# Shaping a minibinder against a DUF721 protein

The starting design is a 63-residue minibinder with three helices, set against a DUF721 domain-containing protein from a Thermotogota bacterium.

Target sequence: MRSLLTIGEVFRELARRDRFYEKLLVMSIGKKWEEIVGKPVAERSWIDDFSNGVLYVVTDDPVWHEELTFMSRHIIDRVNRMLGETLVNKIVIRRVKRWKNTTPRV

Starting design: MSEEEIEALRRRMARVAEKHGNPILGFVLEDLLDFYVRSDSPADKQRYLDYILGIIEVIEAAQ

Co-folded model of the target and the binder:
């Protein structure tokens, strides 16, 4: 058959075999994150995970949570266009504390 | 793998990514090769190489 697989189709197939391919995709979309959302938003947010059509985005600021929510359609459209397939169906935006860099030592 | 084999793989990766036309593919393959090069674990190195080759094979079969 003559179909050229999109990157989304390739990763959908591969992720069925090993979920690590989903992490690779997250990292790669992350390289374009600033382009998608703009520098101010990208400095306070990041892509955390992608699973079952859901793109998980985190931020440590309620202002940027609101901004990301307004941008949700844009983000979905932009990512799917980059992937050549409708792979992302939904975005979940979560707020996290900046405890990763300030976690007390054990 | 030797340095020569790594460079040959890098060139193959570049050709596949350019022919496919989506820059995300190049990013994925380069990240996997970086993981391969930086890993101290023979088992992890083999896993990363398997991931690279698996992606290339799927894409080349469709081209």
């Amino acid at each position: 058959m003559r179909s050229l697989l999109t990157i989304g189709e390739v990763f959908r197939e591969l992720a069925r075999r090993d979920r690590f391919y989903e992490k690779l995709l997250v990292m790669s979309i992350g390289k374009k994150w600033e382009e998608i959302v703009g520098k101010p938003v990208a400095e306070r947010s990041w892509i955390d995970d992608f699973s079952n059509g859901v793109l998980y985005v985190v931020t440590d600021d309620p202002v940027w949570h609101e901004e990301l929510t307004f941008m949700s359609r844009h983000i979905i459209d932009r990512v799917n266009r980059m992937l050549g397939e409708t792979l992302v169906n939904k975005i979940v935006i979560r707020r996290v504390k900046r405890w990763k860099n300030t976690t007390p030592r054990v | 793998m030797s340095e020569e084999e790594i460079e040959a793989l890098r060139r193959r990766m570049a050709r596949v990514a350019e022919k496919h036309g989506n820059p995300i593919l190049g990013f994925v393959l380069e990240d996997l090769l970086d993981f391969y090069v930086r890993s101290d674990s023979p088992a992890d190195k083999q896993r990363y190489l398997d991931y690279i080759l698996g992606i290339i094979e799927v894409i080349e079969a469709a081209q």

Binder helix 2 lies along target Phe20, Leu24, Met27 and Lys31, while helix 3 covers target Val10, Asp18 and Tyr21. Binder His20 and Asn22 hydrogen-bond to the target's backbone.

All structures and binding effects here are computed, reflecting how a structure prediction model judges the interface, and none is measured. Every mutation is in the binder, and each variant is compared with the baseline, the best design so far.

## Phe27 to Asn, Ala62 to Met

Problem: What does shrinking one contact and enlarging another do?

Solution: Predicted affinity falls. Phe27 lies against target Lys31 and Lys32, and Ala62 against target Leu5. The variant has no reliable placement, but Asn probably covers the lysine stems less well than a ring.

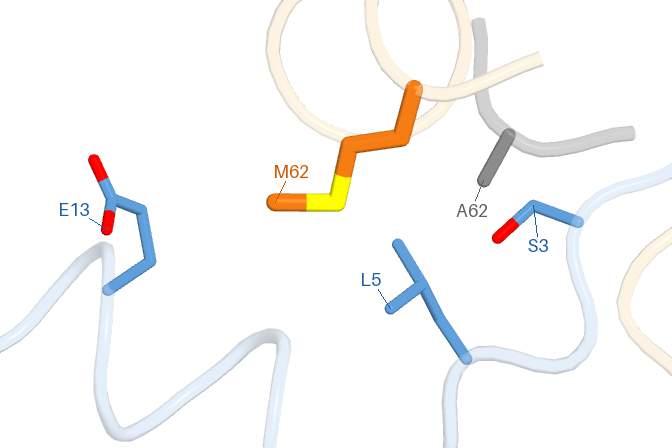
Ala62 to Met near target Ser3, Leu5 and Glu13, with the old side chain gray, the new one orange and target residues blue. These views use one predicted model apiece and draw its polar contacts as dashes; the description keeps to bonds found in a majority of the models.

## His20 to Asn, Tyr51 to Phe

Problem: How do two conservative swaps fare?

Solution: Predicted binding is weaker, and the binder's position becomes uncertain. In the baseline, His20 hydrogen-bonds to the backbone of target Leu5, and Tyr51 to target Asp18. Phe lacks the hydroxyl for the latter bond, though either mutation could be responsible.

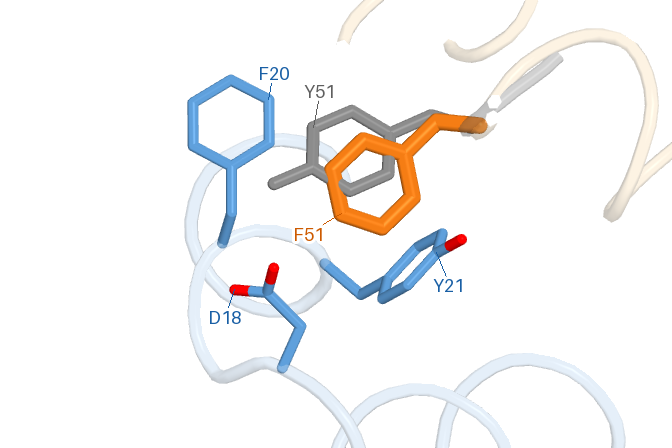
Tyr51 to Phe, overlaid on the earlier design's pose, with target Asp18, Phe20 and Tyr21.

## Val28 to Ile, Tyr51 to Ile

Problem: Does isoleucine suit these two sites?

Solution: The pair is expected to hurt badly. Val28 nestles against target Phe11 and Leu24, where extra bulk may not fit, and Ile51 cannot hydrogen-bond to target Asp18. No dependable complex emerges to check either idea.

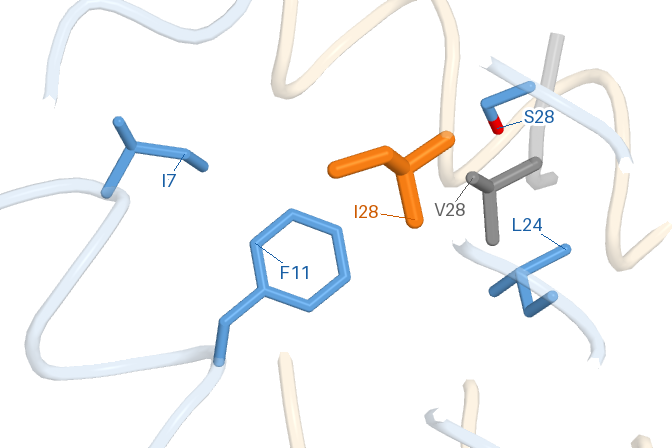
Val28 to Ile near target Ile7, Phe11, Leu24 and Ser28.

## Phe35 to Ile, Ile55 to Phe

Problem: What if a ring and a branched side chain trade places?

Solution: Predicted affinity falls, leaving the docking unresolved. Phe35 covers target Phe20 and Met27, while Ile55 meets target Tyr21. The exchange keeps both sites hydrophobic, so shape presumably matters.

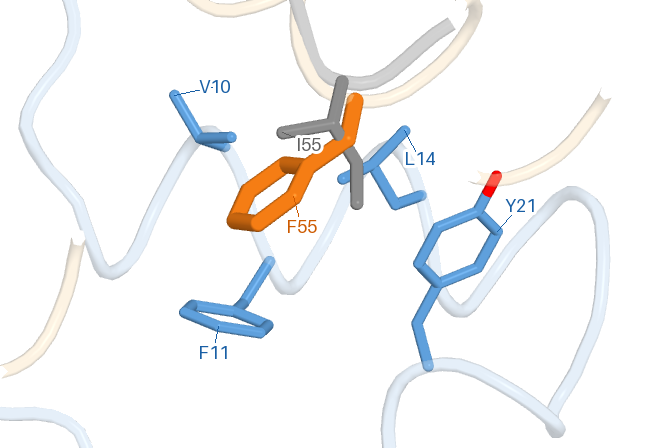
Ile55 to Phe near target Val10, Phe11, Leu14 and Tyr21.

## Val28 to Gln, Gln63 to Trp

Problem: What comes of a polar position 28 and an aromatic tail?

Solution: The changes are expected to hurt, and no clear binding mode appears. Gln63 only grazes target Leu4, so the likelier cause is Gln28, a longer, polar side chain facing target Phe11 and Leu24.

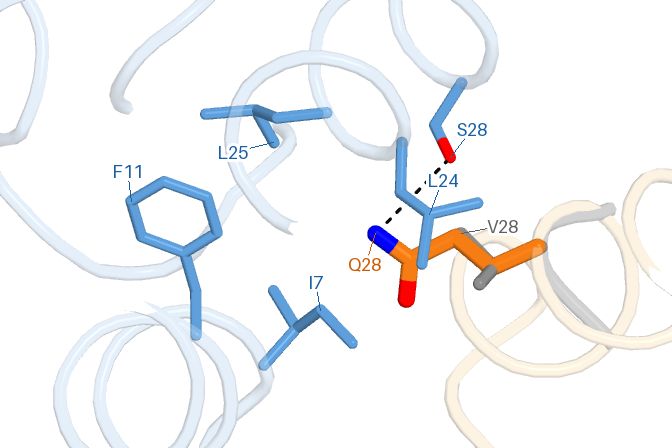
Val28 to Gln near target Phe11, Leu24 and Ser28.

## Tyr51 to Ile, Val58 to Tyr

Problem: What happens when tyrosine moves along helix 3?

Solution: Predicted binding is weaker, with the placement in doubt. Position 51 again gives up its bond to target Asp18, and Tyr58 may be too large where Val meets target Val10.

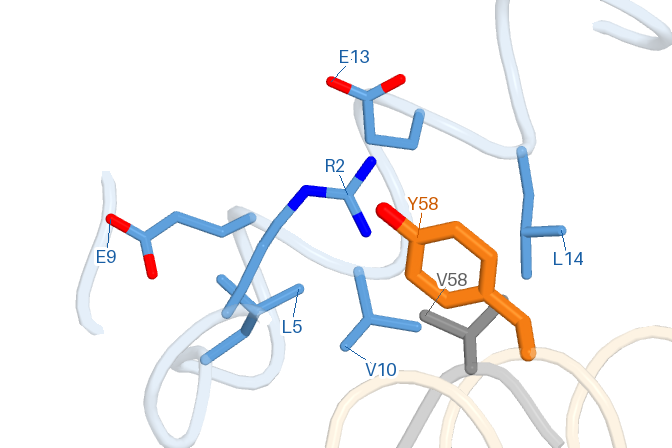
Val58 to Tyr near target Val10, Glu13 and Leu14.

## Tyr51 to Lys, Gly54 to Arg

Problem: How does positive charge on helix 3 affect the interface?

Solution: Predicted affinity rises, and this variant becomes the baseline. Lys51 replaces the hydrogen bond to target Asp18 with a salt bridge and still lies against target Phe20 and Tyr21. Arg54, where Gly had no lasting contact, approaches the like-charged target Arg17. That suggests Lys51 supplies the gain, although it is not tested alone. Binder Ile24 also shifts from target Met82 to Ser28.

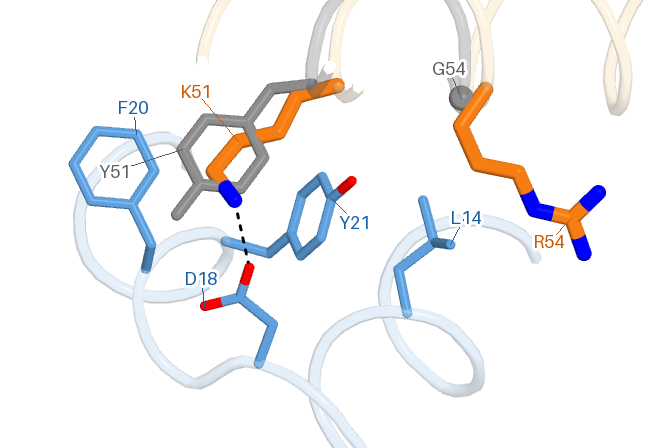
Tyr51 to Lys and Gly54 to Arg with target Leu14, Asp18, Phe20 and Tyr21.

## His20 to Leu, Val28 to Leu, Ala62 to Arg

Problem: What do two leucines and another arginine bring?

Solution: Predicted affinity falls. Leu20 touches target Leu5 and Ile7 but loses histidine's hydrogen bond to the backbone. Leu28 keeps target Phe11 and Leu24 and adds Ser28, while Arg62 stays on target Leu5 but nears target Arg2. The lost bond and charge repulsion may outweigh the added packing.

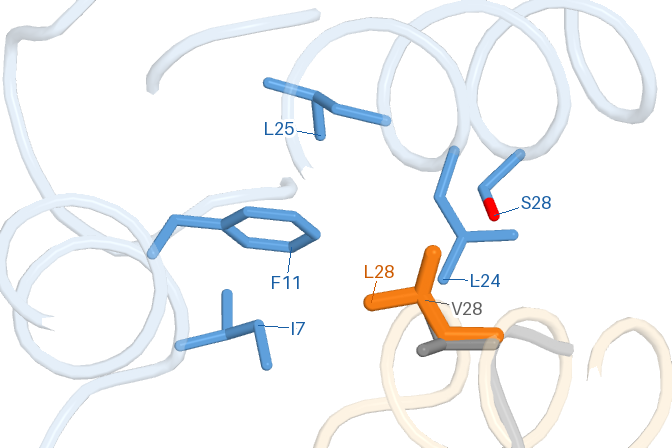
Val28 to Leu near target Phe11, Leu24 and Ser28.

## Asp31 to Glu, Lys51 to Ile

Problem: What follows from lengthening one charged residue and removing another?

Solution: Predicted binding is much weaker, with no trustworthy pose. Both positions form salt bridges in the baseline, Asp31 with target Lys31 and Lys51 with target Asp18. Ile cannot keep its bridge, and the longer Glu may misalign the other.

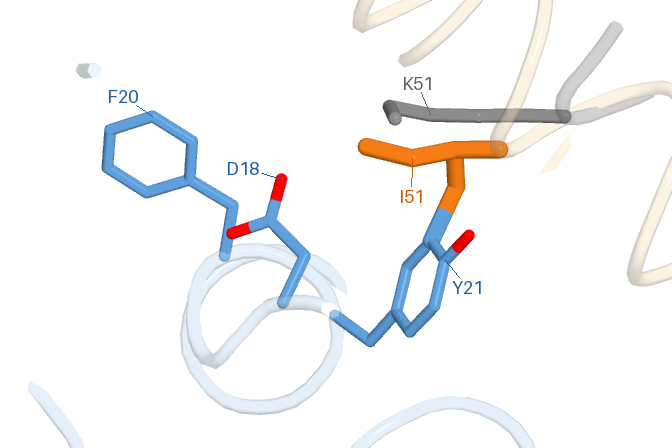
Lys51 to Ile near target Asp18, Phe20 and Tyr21.

## Val28 to Ala, Ala62 to Ser

Problem: How do small side chains perform here?

Solution: Predicted affinity rises sharply, and both mutations enter the baseline. Ala28 retains target Phe11 and Leu24, and its backbone regains a hydrogen bond to target Ser28 seen in the starting design. Ser62 stays against target Leu5. Binder His20 now reaches target Leu4, and binder Leu32 reaches target Phe20. Less bulk at position 28 may let helix 2 settle closer, though Ser62 could share the credit.

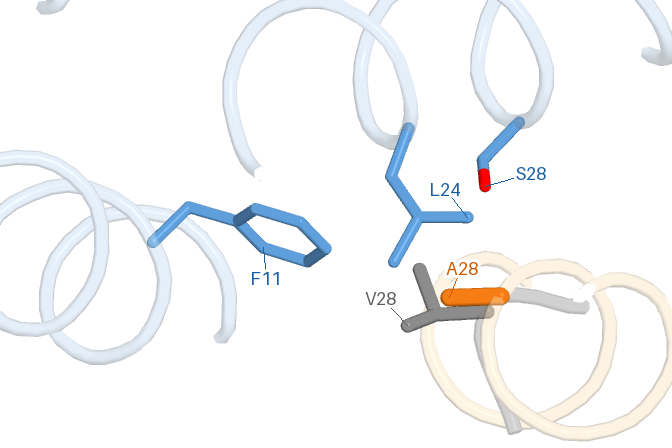
Val28 to Ala with target Phe11, Leu24 and Ser28.

## Ile55 to Leu, Glu60 to Arg

Problem: What do an isomer swap and a charge reversal change?

Solution: Predicted affinity stays about level, so the baseline stands. Leu55 keeps target Leu14 but lets go of Tyr21, which gains a hydrogen bond involving the backbone at binder Lys51. Contacts with target Val106 disappear, and neither residue at position 60 holds a target contact.

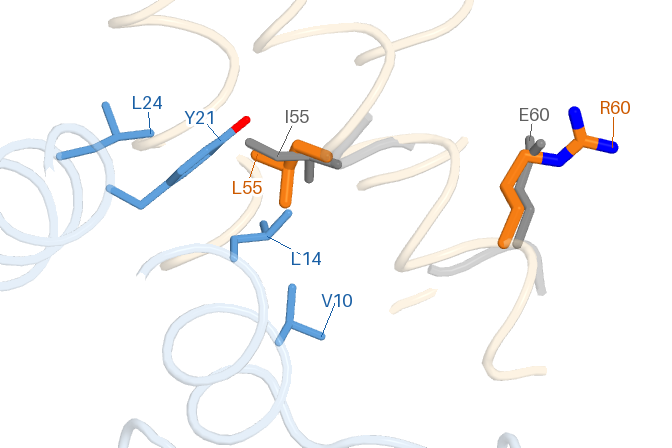
Ile55 to Leu and Glu60 to Arg, with target Val10, Leu14, Tyr21 and Leu24.

## Asn22 to Lys, Val58 to Lys

Problem: What is the effect of two more lysines?

Solution: They are expected to hurt severely. Lys22 moves the backbone hydrogen bond from target Met82 to Gly84. Lys58 keeps target Val10, adds Leu14 and forms a salt bridge with Glu13. However, binder His20 loses its bond to target Leu5, and binder Ile24 leaves target Ile7. The new contacts seem to come at the cost of the existing fit.

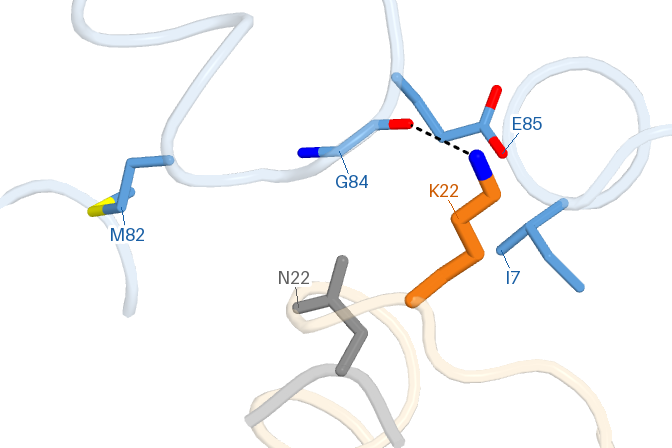
Asn22 to Lys near target Ile7, Met82, Gly84 and Glu85.

## Asp31 to Ala, Leu32 to Phe

Problem: How does a more hydrophobic helix 2 behave?

Solution: Predicted affinity falls steeply, and the complex is poorly defined. Ala31 cannot form the salt bridge to target Lys31, and Phe32 may overfill the space Leu occupies against target Phe20 and Leu24.

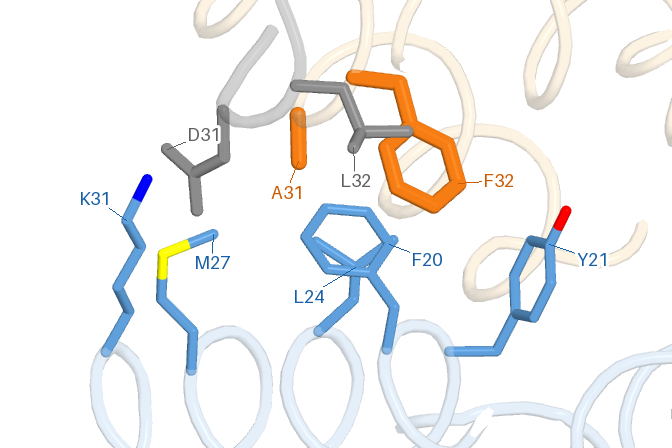
Leu32 to Phe and Asp31 to Ala near target Phe20, Leu24, Met27 and Lys31.

## Leu32 to Phe, Ser62 to Glu

Problem: What if Phe32 is paired with an acidic position 62?

Solution: Predicted binding is again far weaker, without a credible placement. Asp31 is intact this time, which adds to the suspicion of Phe32. Still, Glu62 introduces bulk and charge where Ser meets target Leu5.

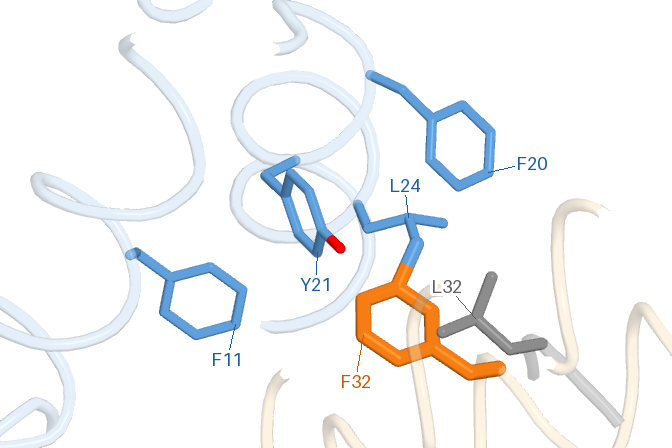
Leu32 to Phe near target Phe11, Phe20, Tyr21 and Leu24.

## Ile24 to Asn, Ile55 to Trp

Problem: What happens when two interface isoleucines are replaced?

Solution: Predicted affinity falls a long way, and the docking is uncertain. Asn probably matches target Ile7 poorly compared with Ile24, which also touches target Ser28. Trp55 may crowd target Leu14 and Tyr21.

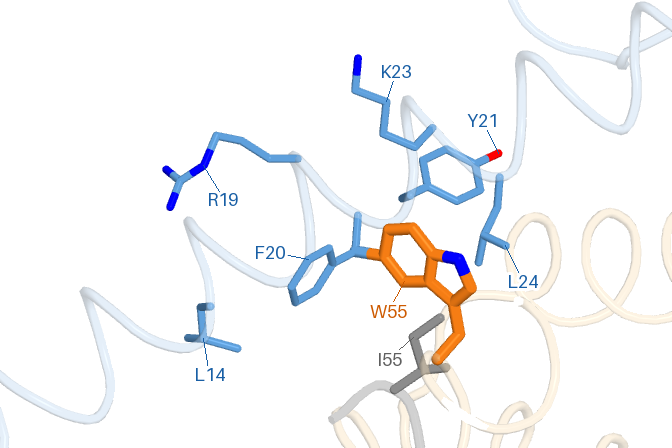
Ile55 to Trp near target Leu14, Phe20, Tyr21 and Leu24.

## His20 to Asp, Leu25 to Met, Leu32 to Phe

Problem: How does the target's N-terminal region respond when Phe32 is also present?

Solution: The combination is expected to hurt greatly and yields no settled pose. His20 and Leu25 both flank target Ile7, and an Asp side chain cannot donate a hydrogen bond to the backbone of target Leu5. With Phe32 included, the cause remains open.

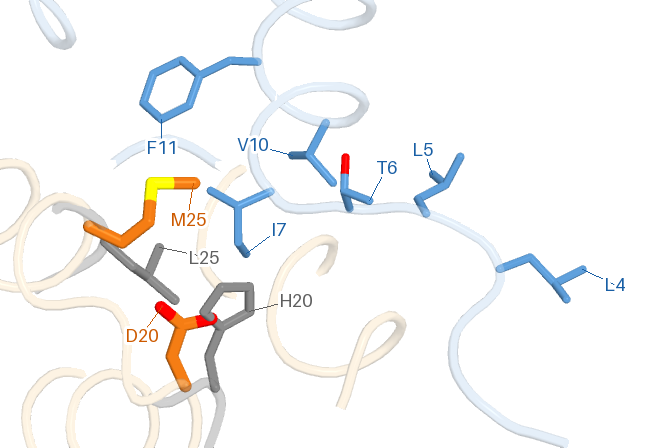
His20 to Asp and Leu25 to Met near target Leu4, Leu5 and Ile7.

## Glu18 to Ala, Asn22 to Ser, Leu33 to Phe

Problem: What do changes at and beyond the interface's edge achieve?

Solution: Predicted binding is stronger, and all three mutations are kept. Ser22 stays on target Ile7 but drops the hydrogen bond to target Met82. Positions 18 and 33 have no lasting target contact before or after. Binder Lys51 gains a backbone hydrogen bond with target Tyr21, and binder Val58 reaches target Glu13, but the contacts do not clearly explain the gain.

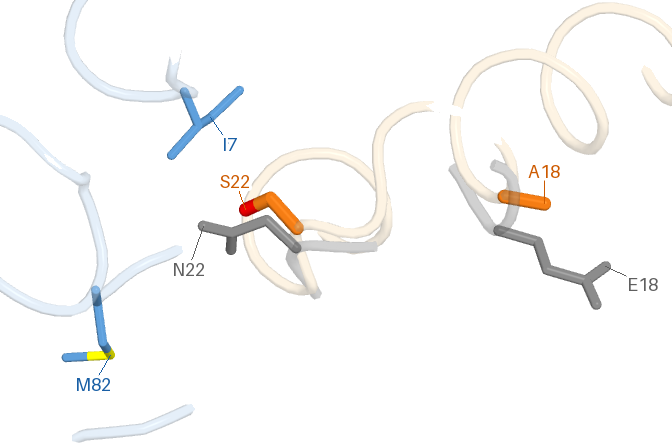
Asn22 to Ser and Glu18 to Ala, with target Ile7 and Met82.

## What this target wants from a binder

The best design carries Ala18, Ser22, Ala28, Phe33, Lys51, Arg54 and Ser62. Its interface is confidently modelled, and its predicted binding is far stronger than the starting design's.

Final design: MSEEEIEALRRRMARVAAKHGSPILGFALEDLFDFYVRSDSPADKQRYLDKILRIIEVIEASQ

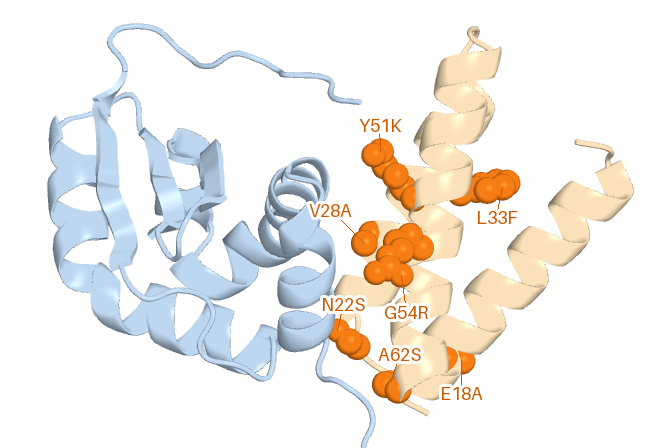
The final complex, with the target pale blue, the binder pale orange and side chains that differ from the start as orange spheres.

The predictions favor a closely fitted hydrophobic center. Binder Ile24 and Leu25 meet target Ile7, a small Ala28 and Leu32 meet target Leu24, and Phe35 covers target Phe20 and Met27. Binder Phe27 lies along target Lys31 and Lys32. On helix 3, position 55 suits Ile or Leu against target Leu14, with Val58 on target Val10 and a small residue at 62 beside target Leu5.

Around this center, they favor matched polar partners: binder His20 with the backbone of target Leu5, binder Asp31 with target Lys31, and binder Lys51 with target Asp18. In the final model, binder Arg54 also forms a salt bridge with target Glu13.

They argue against larger side chains at binder positions 28, 58 and 62, aromatic rings at 32 and 55, a purely hydrophobic residue at 51, and replacing His20 or Asp31. Because every variant combines mutations, these preferences for individual positions remain inferences.